Substitutions in a minibinder against a tail terminator

The target is the tail terminator from Pseudomonadota, with this sequence: MSQPFDPQVVIDRLKPLQALQSVEGAAEYAAVTNLKDFRVPCAYVLLLQERTDDALARPAGRQRAIVTFGVVVAARNYGDQRGERTLEELRPLLGSVRARLMGWMPEVQGSRPVQWTRGDVLDYNHSTLLWADVYQTQHFIGGNPV

The starting minibinder, 66 residues long, is: MTIRERLERRYRELMREKDELARRLKAMEAAGDASEEELDAVQEEGWSVARDADFTQFMIEFMISR

This is the structural model for those sequences.
């Protein structure tokens, strides 16, 4: 019925955020091999998978189709002892990204509002911190003639 | 043990938990004596474990260093 989820719709959703120098995709992320080479602050939209979770479905209900993607924010690491300054500057960026995505229904057939699931520090060194927030959107399949 | 290896172990643990919850849900449905509230609780726990597994998989796939 529909093409695979295109993470460009998420990139386009985030581009208006002026706090981010840029919003990029998987090719740009893969091209960076050293943490120091990330532009900061930037966000990267990375698709993990599309899957069904039939093992958790009940016979009388629609089947869930799950799209899982992440937004990785690259930010300055200030090197403070417990990361307090680093996280204080990162928090508004994460809040802005989350506010744009949570509850939004991507313009694809059968979408569900985007839900944040979990976030944490993905990677860091002395200059750069990567924070990953992971989201899912869902649409039902089965039980519905479309 | 590296950070990647710890995450991979965690992922396997979460997948086992998800499978156990799926089996419990199917057994409860087959027995036919669980309330809708009880079935919903097990299903929600399973989805929560699945989301944690997806997060762990994301971290493994996209980490740079290590």
């Amino acid at each position: 019925m529909s093409q695979p989820f295109d993470p460009q719709v998420v990139i386009d959703r985030l581009k208006p955020l002026q706090a981010l120098q840029s919003v990029e995709g998987a090719a740009e992320y893969a091209a960076v091999t050293n943490l120091k080479d990330f532009r900061v602050p930037c966000a990267y939209v990375l698709l993990l998978q599309e899957r069904t979770d039939d093992a958790l479905a009940r016979p009388a209900g629609r089947q869930r189709a799950i799209v899982t993607f992440g937004v990785v924010v690259a930010a300055r690491n200030y090197g403070d002892q417990r990361g307090e300054r680093t996280l204080e500057e990162l928090r508004p960026l994460l809040g802005s990204v989350r506010a744009r995505l949570m509850g939004w229904m991507p313009e694809v057939q059968g979408s569900r509002p985007v839900q944040w699931t979990r976030g944490d520090v993905l990677d860091y060194n002395h200059s750069t911190l990567l924070w990953a927030d992971v989201y899912q959107t869902q649409h039902f399949i089965g039980g519905n003639p479309v | 043990m590296t950070i990647r290896e710890r995450l991979e172990r965690r992922y396997r643990e979460l997948m086992r938990e998800k499978d156990e919850l799926a089996r419990r849900l199917k057994a409860m449905e087959a027995a036919g004596d669980a309330s809708e509230e009880e079935l919903d609780a097990v299903q929600e726990e399973g989805w929560s474990v699945a989301r944690d597994a997806d997060f762990t998989q994301f971290m493994i796939e996209f980490m740079i260093s290590r």

Every structure and every change in binding described here comes from computation, not experiment.

Q: In the binder's first helix, E29 rests against target R58. How does E29R alter the way the binder recognises the target?

A: Predicted recognition worsens sharply, so the starting design remains the parent, the best so far and the basis of the next round. The variant cannot be placed on the target with confidence. A likely cause is repulsion, since a positive side chain replaces a negative one beside an arginine.

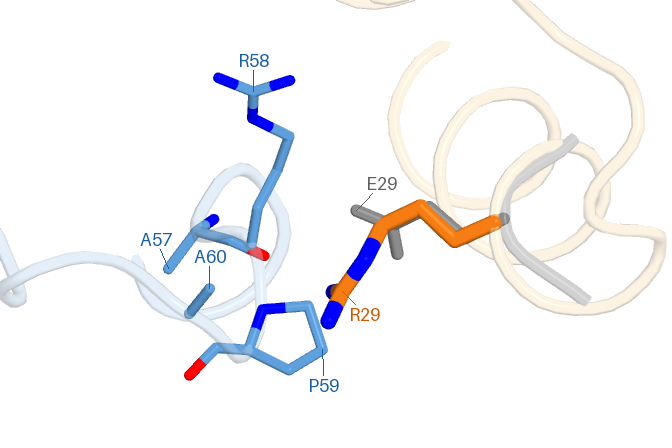
E29R laid onto the parent's pose near target R58 and P59, with the old side chain gray, the new one orange and target residues blue. Here and below, any dashes link polar atoms that lie close in one sampled model; a bond that most other predictions lack is treated as absent in the text.

Q: M59, in the binder's second helix, lies against target L122. Judge the M59Q variant: does binding drop?

A: Yes, predicted binding drops, and M59 stays. Glutamine still touches L122, and binder F55 and F58 even gain contacts, but a polar amide is probably a poorer partner for leucine than the greasy methionine.

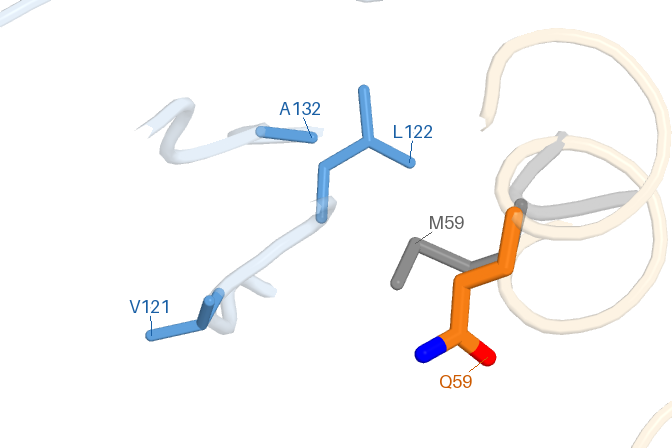
M59Q with target V121, L122 and A132.

Q: K18, in the binder's first helix, forms a salt bridge with target D53 but sits close to the positive target R51. Had the parent carried K18Y, would it hold on more firmly?

A: Yes, more firmly in the prediction, and this variant becomes the parent. Y18 lies against target A55 and L56. Nonpolar packing and relief from charge repulsion seem to outweigh the lost salt bridge.

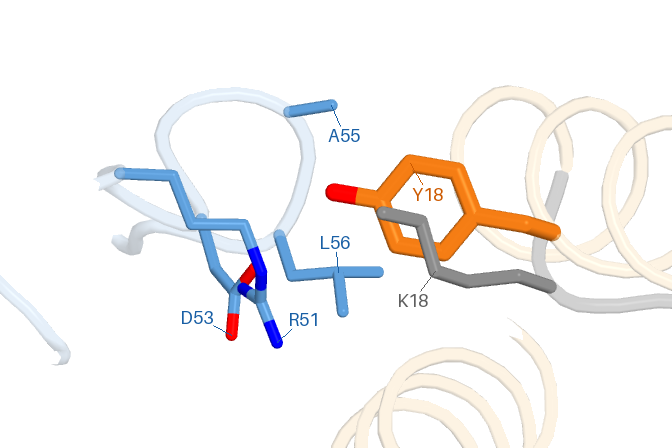
K18Y with target R51, D53, A55 and L56.

Q: L39, in the binder's second helix, only grazes target R58. How does L39I alter recognition?

A: Modelled recognition is essentially unchanged, and the parent stands. Isoleucine makes fuller contact with R58, while binder R51 loses touch with target Q136 and binder D54 loses its hydrogen bond to target T68. The gain and losses may cancel.

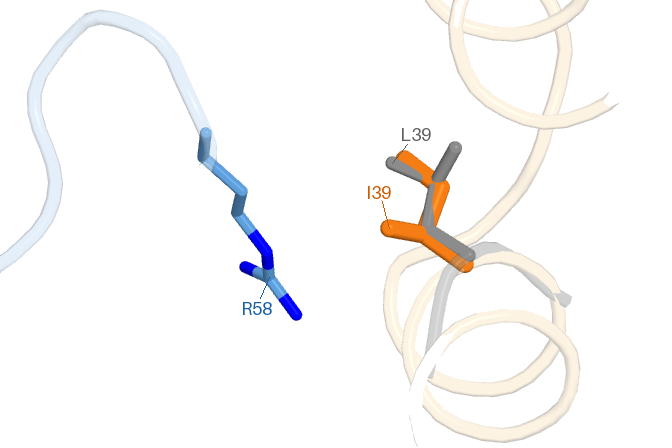
L39I beside target R58.

Q: M63, in the loop that ends the binder, brushes target L122 and D123. Does binding drop with M63R?

A: No, it is predicted to climb, and M63R is carried forward. Arginine lies against D123, forms a salt bridge with it and donates a hydrogen bond to the L122 backbone. Its reach and positive charge appear well suited to this acidic spot on the target's strand.

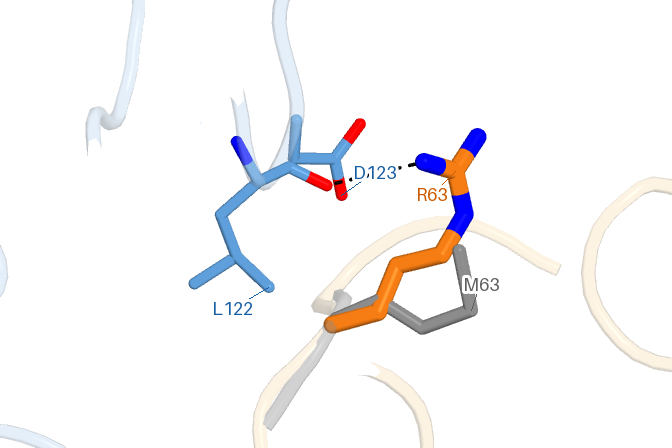
M63R with target L122 and D123.

Q: G46, in the binder's second helix, has only glancing contact with target L56. With G46M, would the binder grip more firmly?

A: No, the modelled grip is weaker, and glycine stays. Methionine finds no lasting partner. Binder Y18 and L25 both lose target L56, and binder E36 loses its salt bridge to target R58, suggesting that the added bulk disturbs the fit around it.

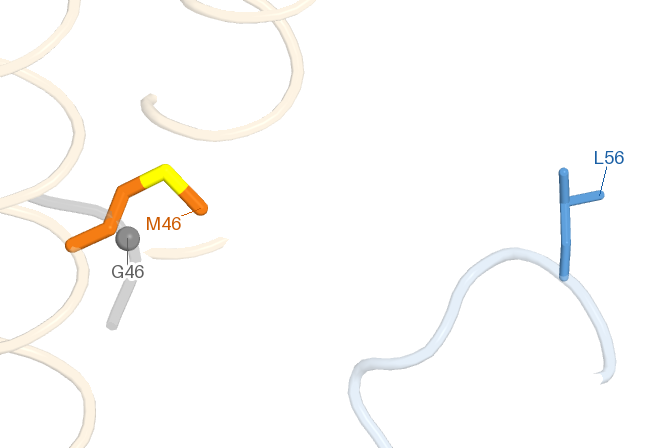
G46M near target L56.

Q: A50, midway along the binder's second helix, just reaches target R51. What does A50P do to recognition?

A: Computed recognition becomes far worse, and the substitution is dropped. A backbone hydrogen bond to target R51 appears, but proline lacks the amide hydrogen a helix relies on. It probably distorts the helix that carries most of the interface.

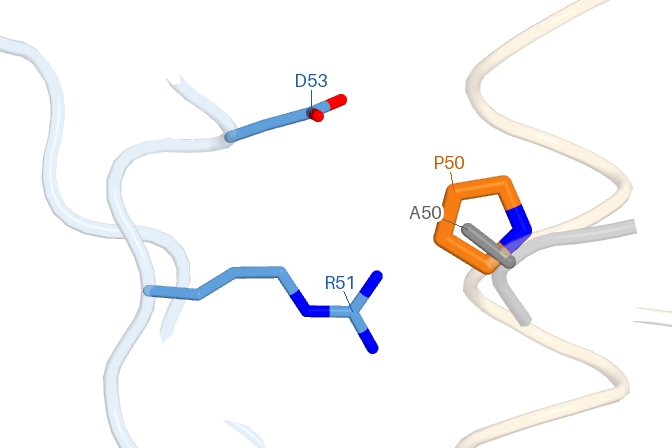
A50P with target R51 and D53.

Q: R10, in the binder's first helix, has no stable target contact. Binder I64, in the end loop, nestles against target Y29, L35 and F38, with a backbone hydrogen bond to target D123. Judge R10E and I64K together: does binding drop?

A: No, predicted binding climbs, and both substitutions enter the parent. K64 keeps those contacts and adds hydrogen bonds to the backbone of target Y29 and V32, while E10 remains unengaged. Elsewhere, binder W47 gains a hydrogen bond to target D53, and binder D54 loses one to target T68. Lysine's greasy stem and polar tip plausibly suit this site, but neither substitution can be credited alone.

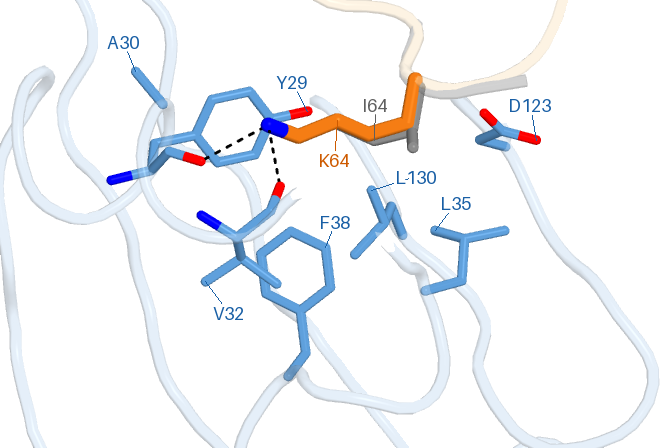
I64K among target Y29, V32, L35, F38 and D123.

Q: W47, in the binder's second helix, hydrogen-bonds to target D53 and leans on target L56 and R64. Binder R63 holds target D123 and the L122 backbone. Had the parent carried W47Y and R63Q, would it hold on more firmly?

A: No, less firmly by prediction, so neither is kept. Y47 touches the same residues without the hydrogen bond. Q63 still meets D123 but loses the salt bridge and the bond to L122, and binder K64 slips off target L35. The lost polar interactions may explain the decline, though the two substitutions' shares are unknown.

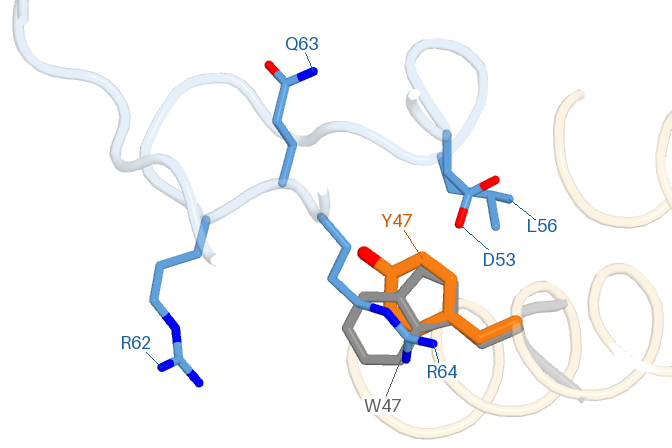
W47Y with target D53, L56 and R64.

Q: Binder K64 sits against target Y29, L35 and F38 and makes hydrogen bonds with target Y29, V32 and D123. How does K64P alter recognition?

A: Predicted recognition is about the same, and the parent keeps lysine. Proline gives up the hydrogen bonds but fits against target L35, F38, D123 and L130, while binder R63 settles onto target L122. Packing can apparently stand in for those bonds, and a loop probably accommodates proline more easily than a helix does.

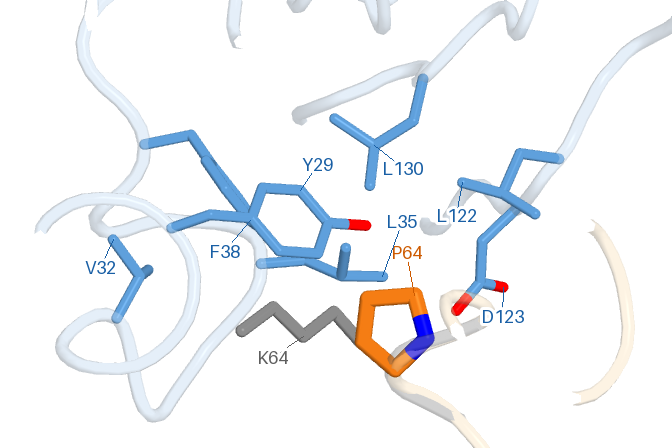
K64P among target Y29, L35, F38, D123 and L130.

Q: Q57, in the binder's second helix, touches target L48 and hydrogen-bonds to target Q49. Does binding fall with Q57L?

A: No, computed binding holds steady, and Q57 is retained. Leucine keeps the L48 contact without the hydrogen bond. Either that bond contributes little or a more hydrophobic contact makes up for it.

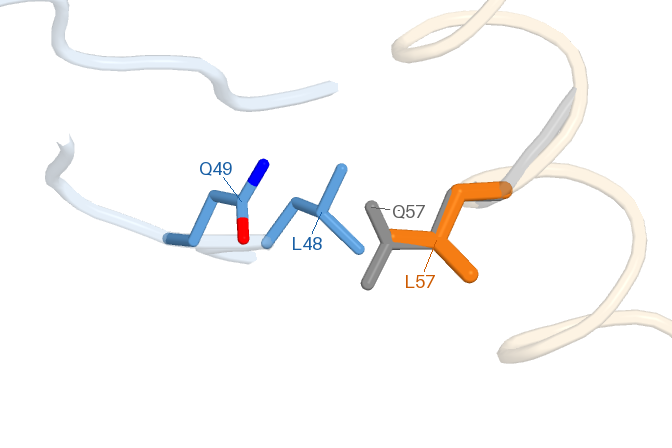
Q57L with target L48 and Q49.

Q: Binder K64 spans target Y29, L35 and F38, its tip bonded to the target's backbone. Would K64A give a firmer hold?

A: No, the predicted hold is looser, and lysine stays. Alanine only skims target Y29, L35, D123 and L130. Since proline is tolerated, the likely problem is too little side chain against L35 and F38, more than the missing charge.

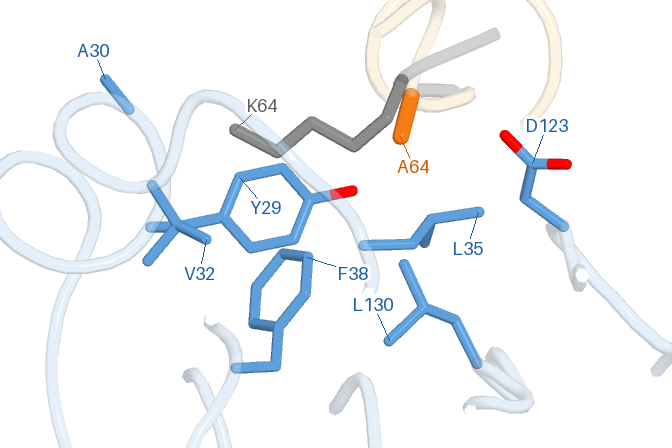
K64A among target Y29, L35, F38, D123 and L130.

Q: F58, in the binder's second helix, sits on the target's strands among L46, L48, G70, V72, A132 and V134. How does F58W affect recognition?

A: Modelled recognition worsens greatly, and the parent is unchanged. Tryptophan keeps only L48 from that patch and meets target Q49 and T68 instead. The binder shifts, its Y18 leaving target A55 and L56 and its A22 leaving A55. The hollow over the small G70 and A132 seems to fit a phenyl ring but not the larger indole.

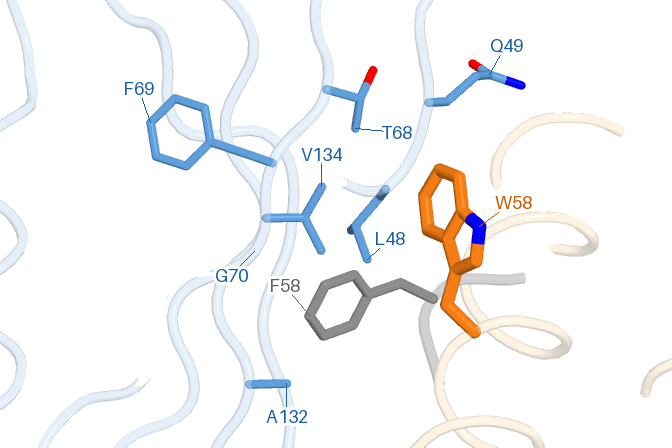
F58W with target L48, Q49, T68, G70, A132 and V134.

Q: E36, early in the binder's second helix, forms a salt bridge with target R58. Judge the E36L variant: does binding drop?

A: No, it is predicted to stay about level, and E36 remains. Leucine hardly reaches R58. The salt bridge may be dispensable because binder E29 and D40 still offer negative charge around that arginine.

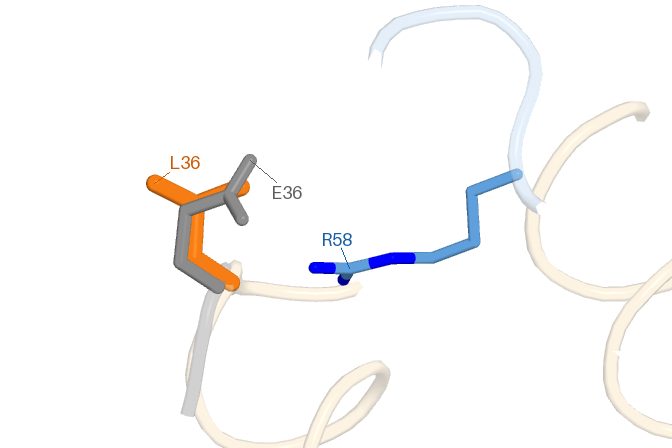
E36L beside target R58.

Q: L25, in the binder's first helix, contacts target L56 and R58. Binder F62, ending the second helix, rests on target Y29 and L46, with a backbone hydrogen bond to Y29. With L25F and F62I, would the binder hold on more firmly?

A: No, it is expected to hold less firmly, and both are set aside. Each position keeps its partners, and I62 adds target L122, but binder E29 loses target R58 and binder E61 loses target L48. These contacts do not clearly explain the decline or show which substitution causes it.

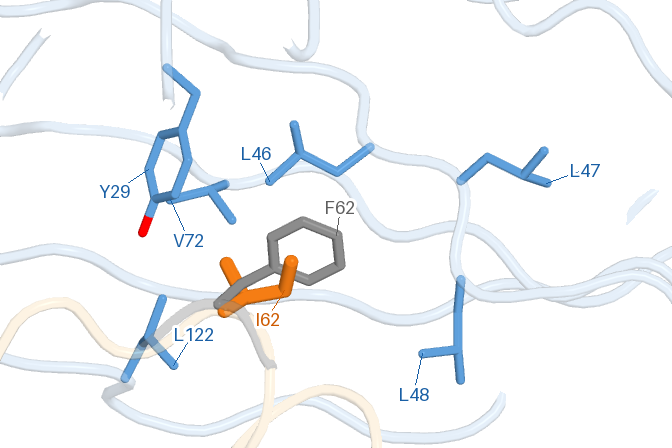
F62I with target Y29, L46, L48 and L122.

Q: D54, in the binder's second helix, forms a salt bridge with target R51 and hydrogen bonds with target Q49 and Q136. Binder Q57 contacts target L48 and Q49. How do D54Q and Q57Y together alter recognition?

A: Predicted recognition is far poorer, and neither is adopted. Q54 keeps the hydrogen bonds and adds one to target T68, but loses the salt bridge. Y57 touches L48 without bonding to Q49, and binder W47 loses its bond to target D53. Because Q57L sheds the Q49 bond harmlessly, the missing charge at 54 or the bulk of tyrosine is a likelier cause, though this round cannot separate them.

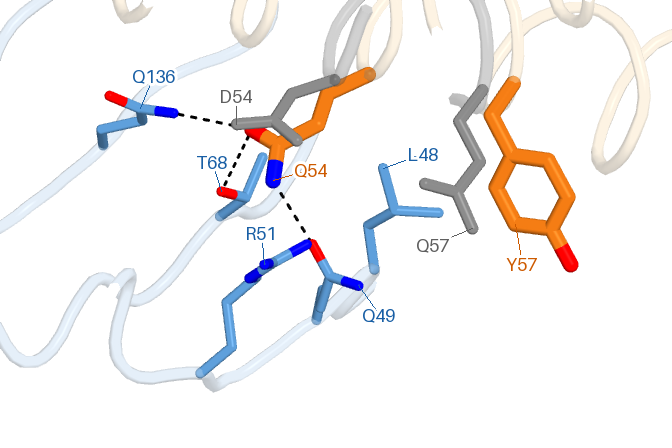
D54Q and Q57Y with target L48, Q49, R51, T68 and Q136.

Q: Near the end of the binder's second helix, E61 lies against target L48, and binder F62 against target Y29 and L46. Does binding drop with E61A and F62I?

A: Yes, computed binding drops, and the parent stands. A61 scarcely reaches L48, while I62 keeps its partners and adds target L122. Binder R63 loses its salt bridge to target D123, and binder K64 loses target L35. F62I appears in two weaker variants, hinting that the aromatic ring matters, but it is never tested alone.

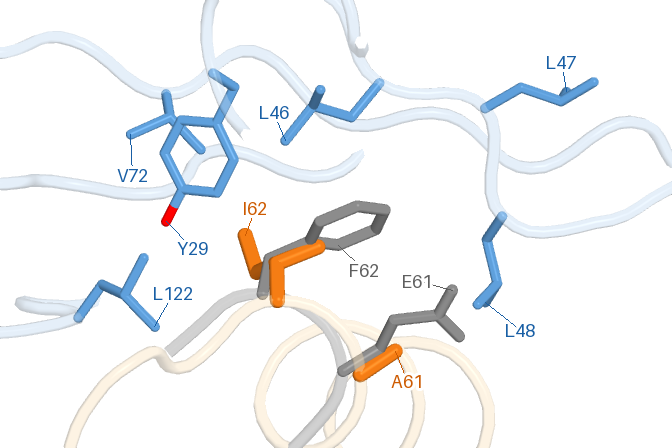
F62I and E61A with target Y29, L46, L48 and L122.

The best design overall carries R10E, K18Y, M63R and I64K, and is predicted to bind far better than the start, with a confidently modelled interface. Its sequence is: MTIRERLEREYRELMREYDELARRLKAMEAAGDASEEELDAVQEEGWSVARDADFTQFMIEFRKSR

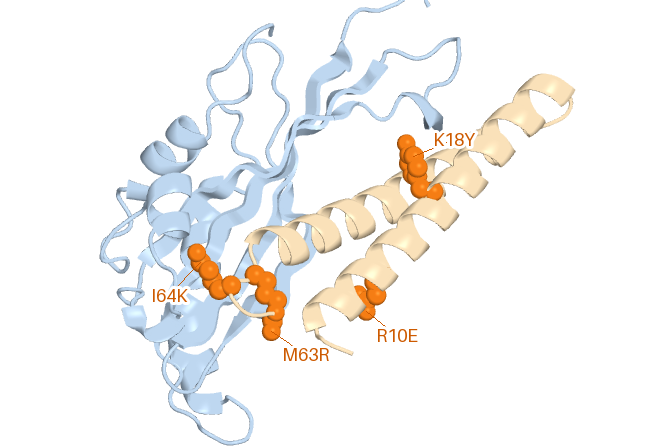
The whole final complex, with the target pale blue, the binder pale orange and the side chains that differ from the start as orange spheres.

Q: What does this target want from a binder?

A: The predictions favor a hydrophobic helix face on the target's strands, centred on binder F58 and flanked by F55, M59 and F62. Phenylalanine does much better than tryptophan at 58, and methionine better than glutamine at 59. Tyrosine at binder position 18 extends the packing to target A55 and L56.

Around that core, they favor complementary charges: arginine at 63 for target D123, acidic residues around target R58, and probably aspartate at 54 for target R51. Binder position 64 appears to need enough side chain to reach target L35 and F38, as lysine and proline both do. Positions 36, 39 and 57 tolerate the aliphatic replacements tried.

The predictions argue most strongly against a positive charge at binder position 29, proline within the helix at 50 and an oversized ring at 58. They also disfavor added bulk at 46 and trimming 64 to alanine.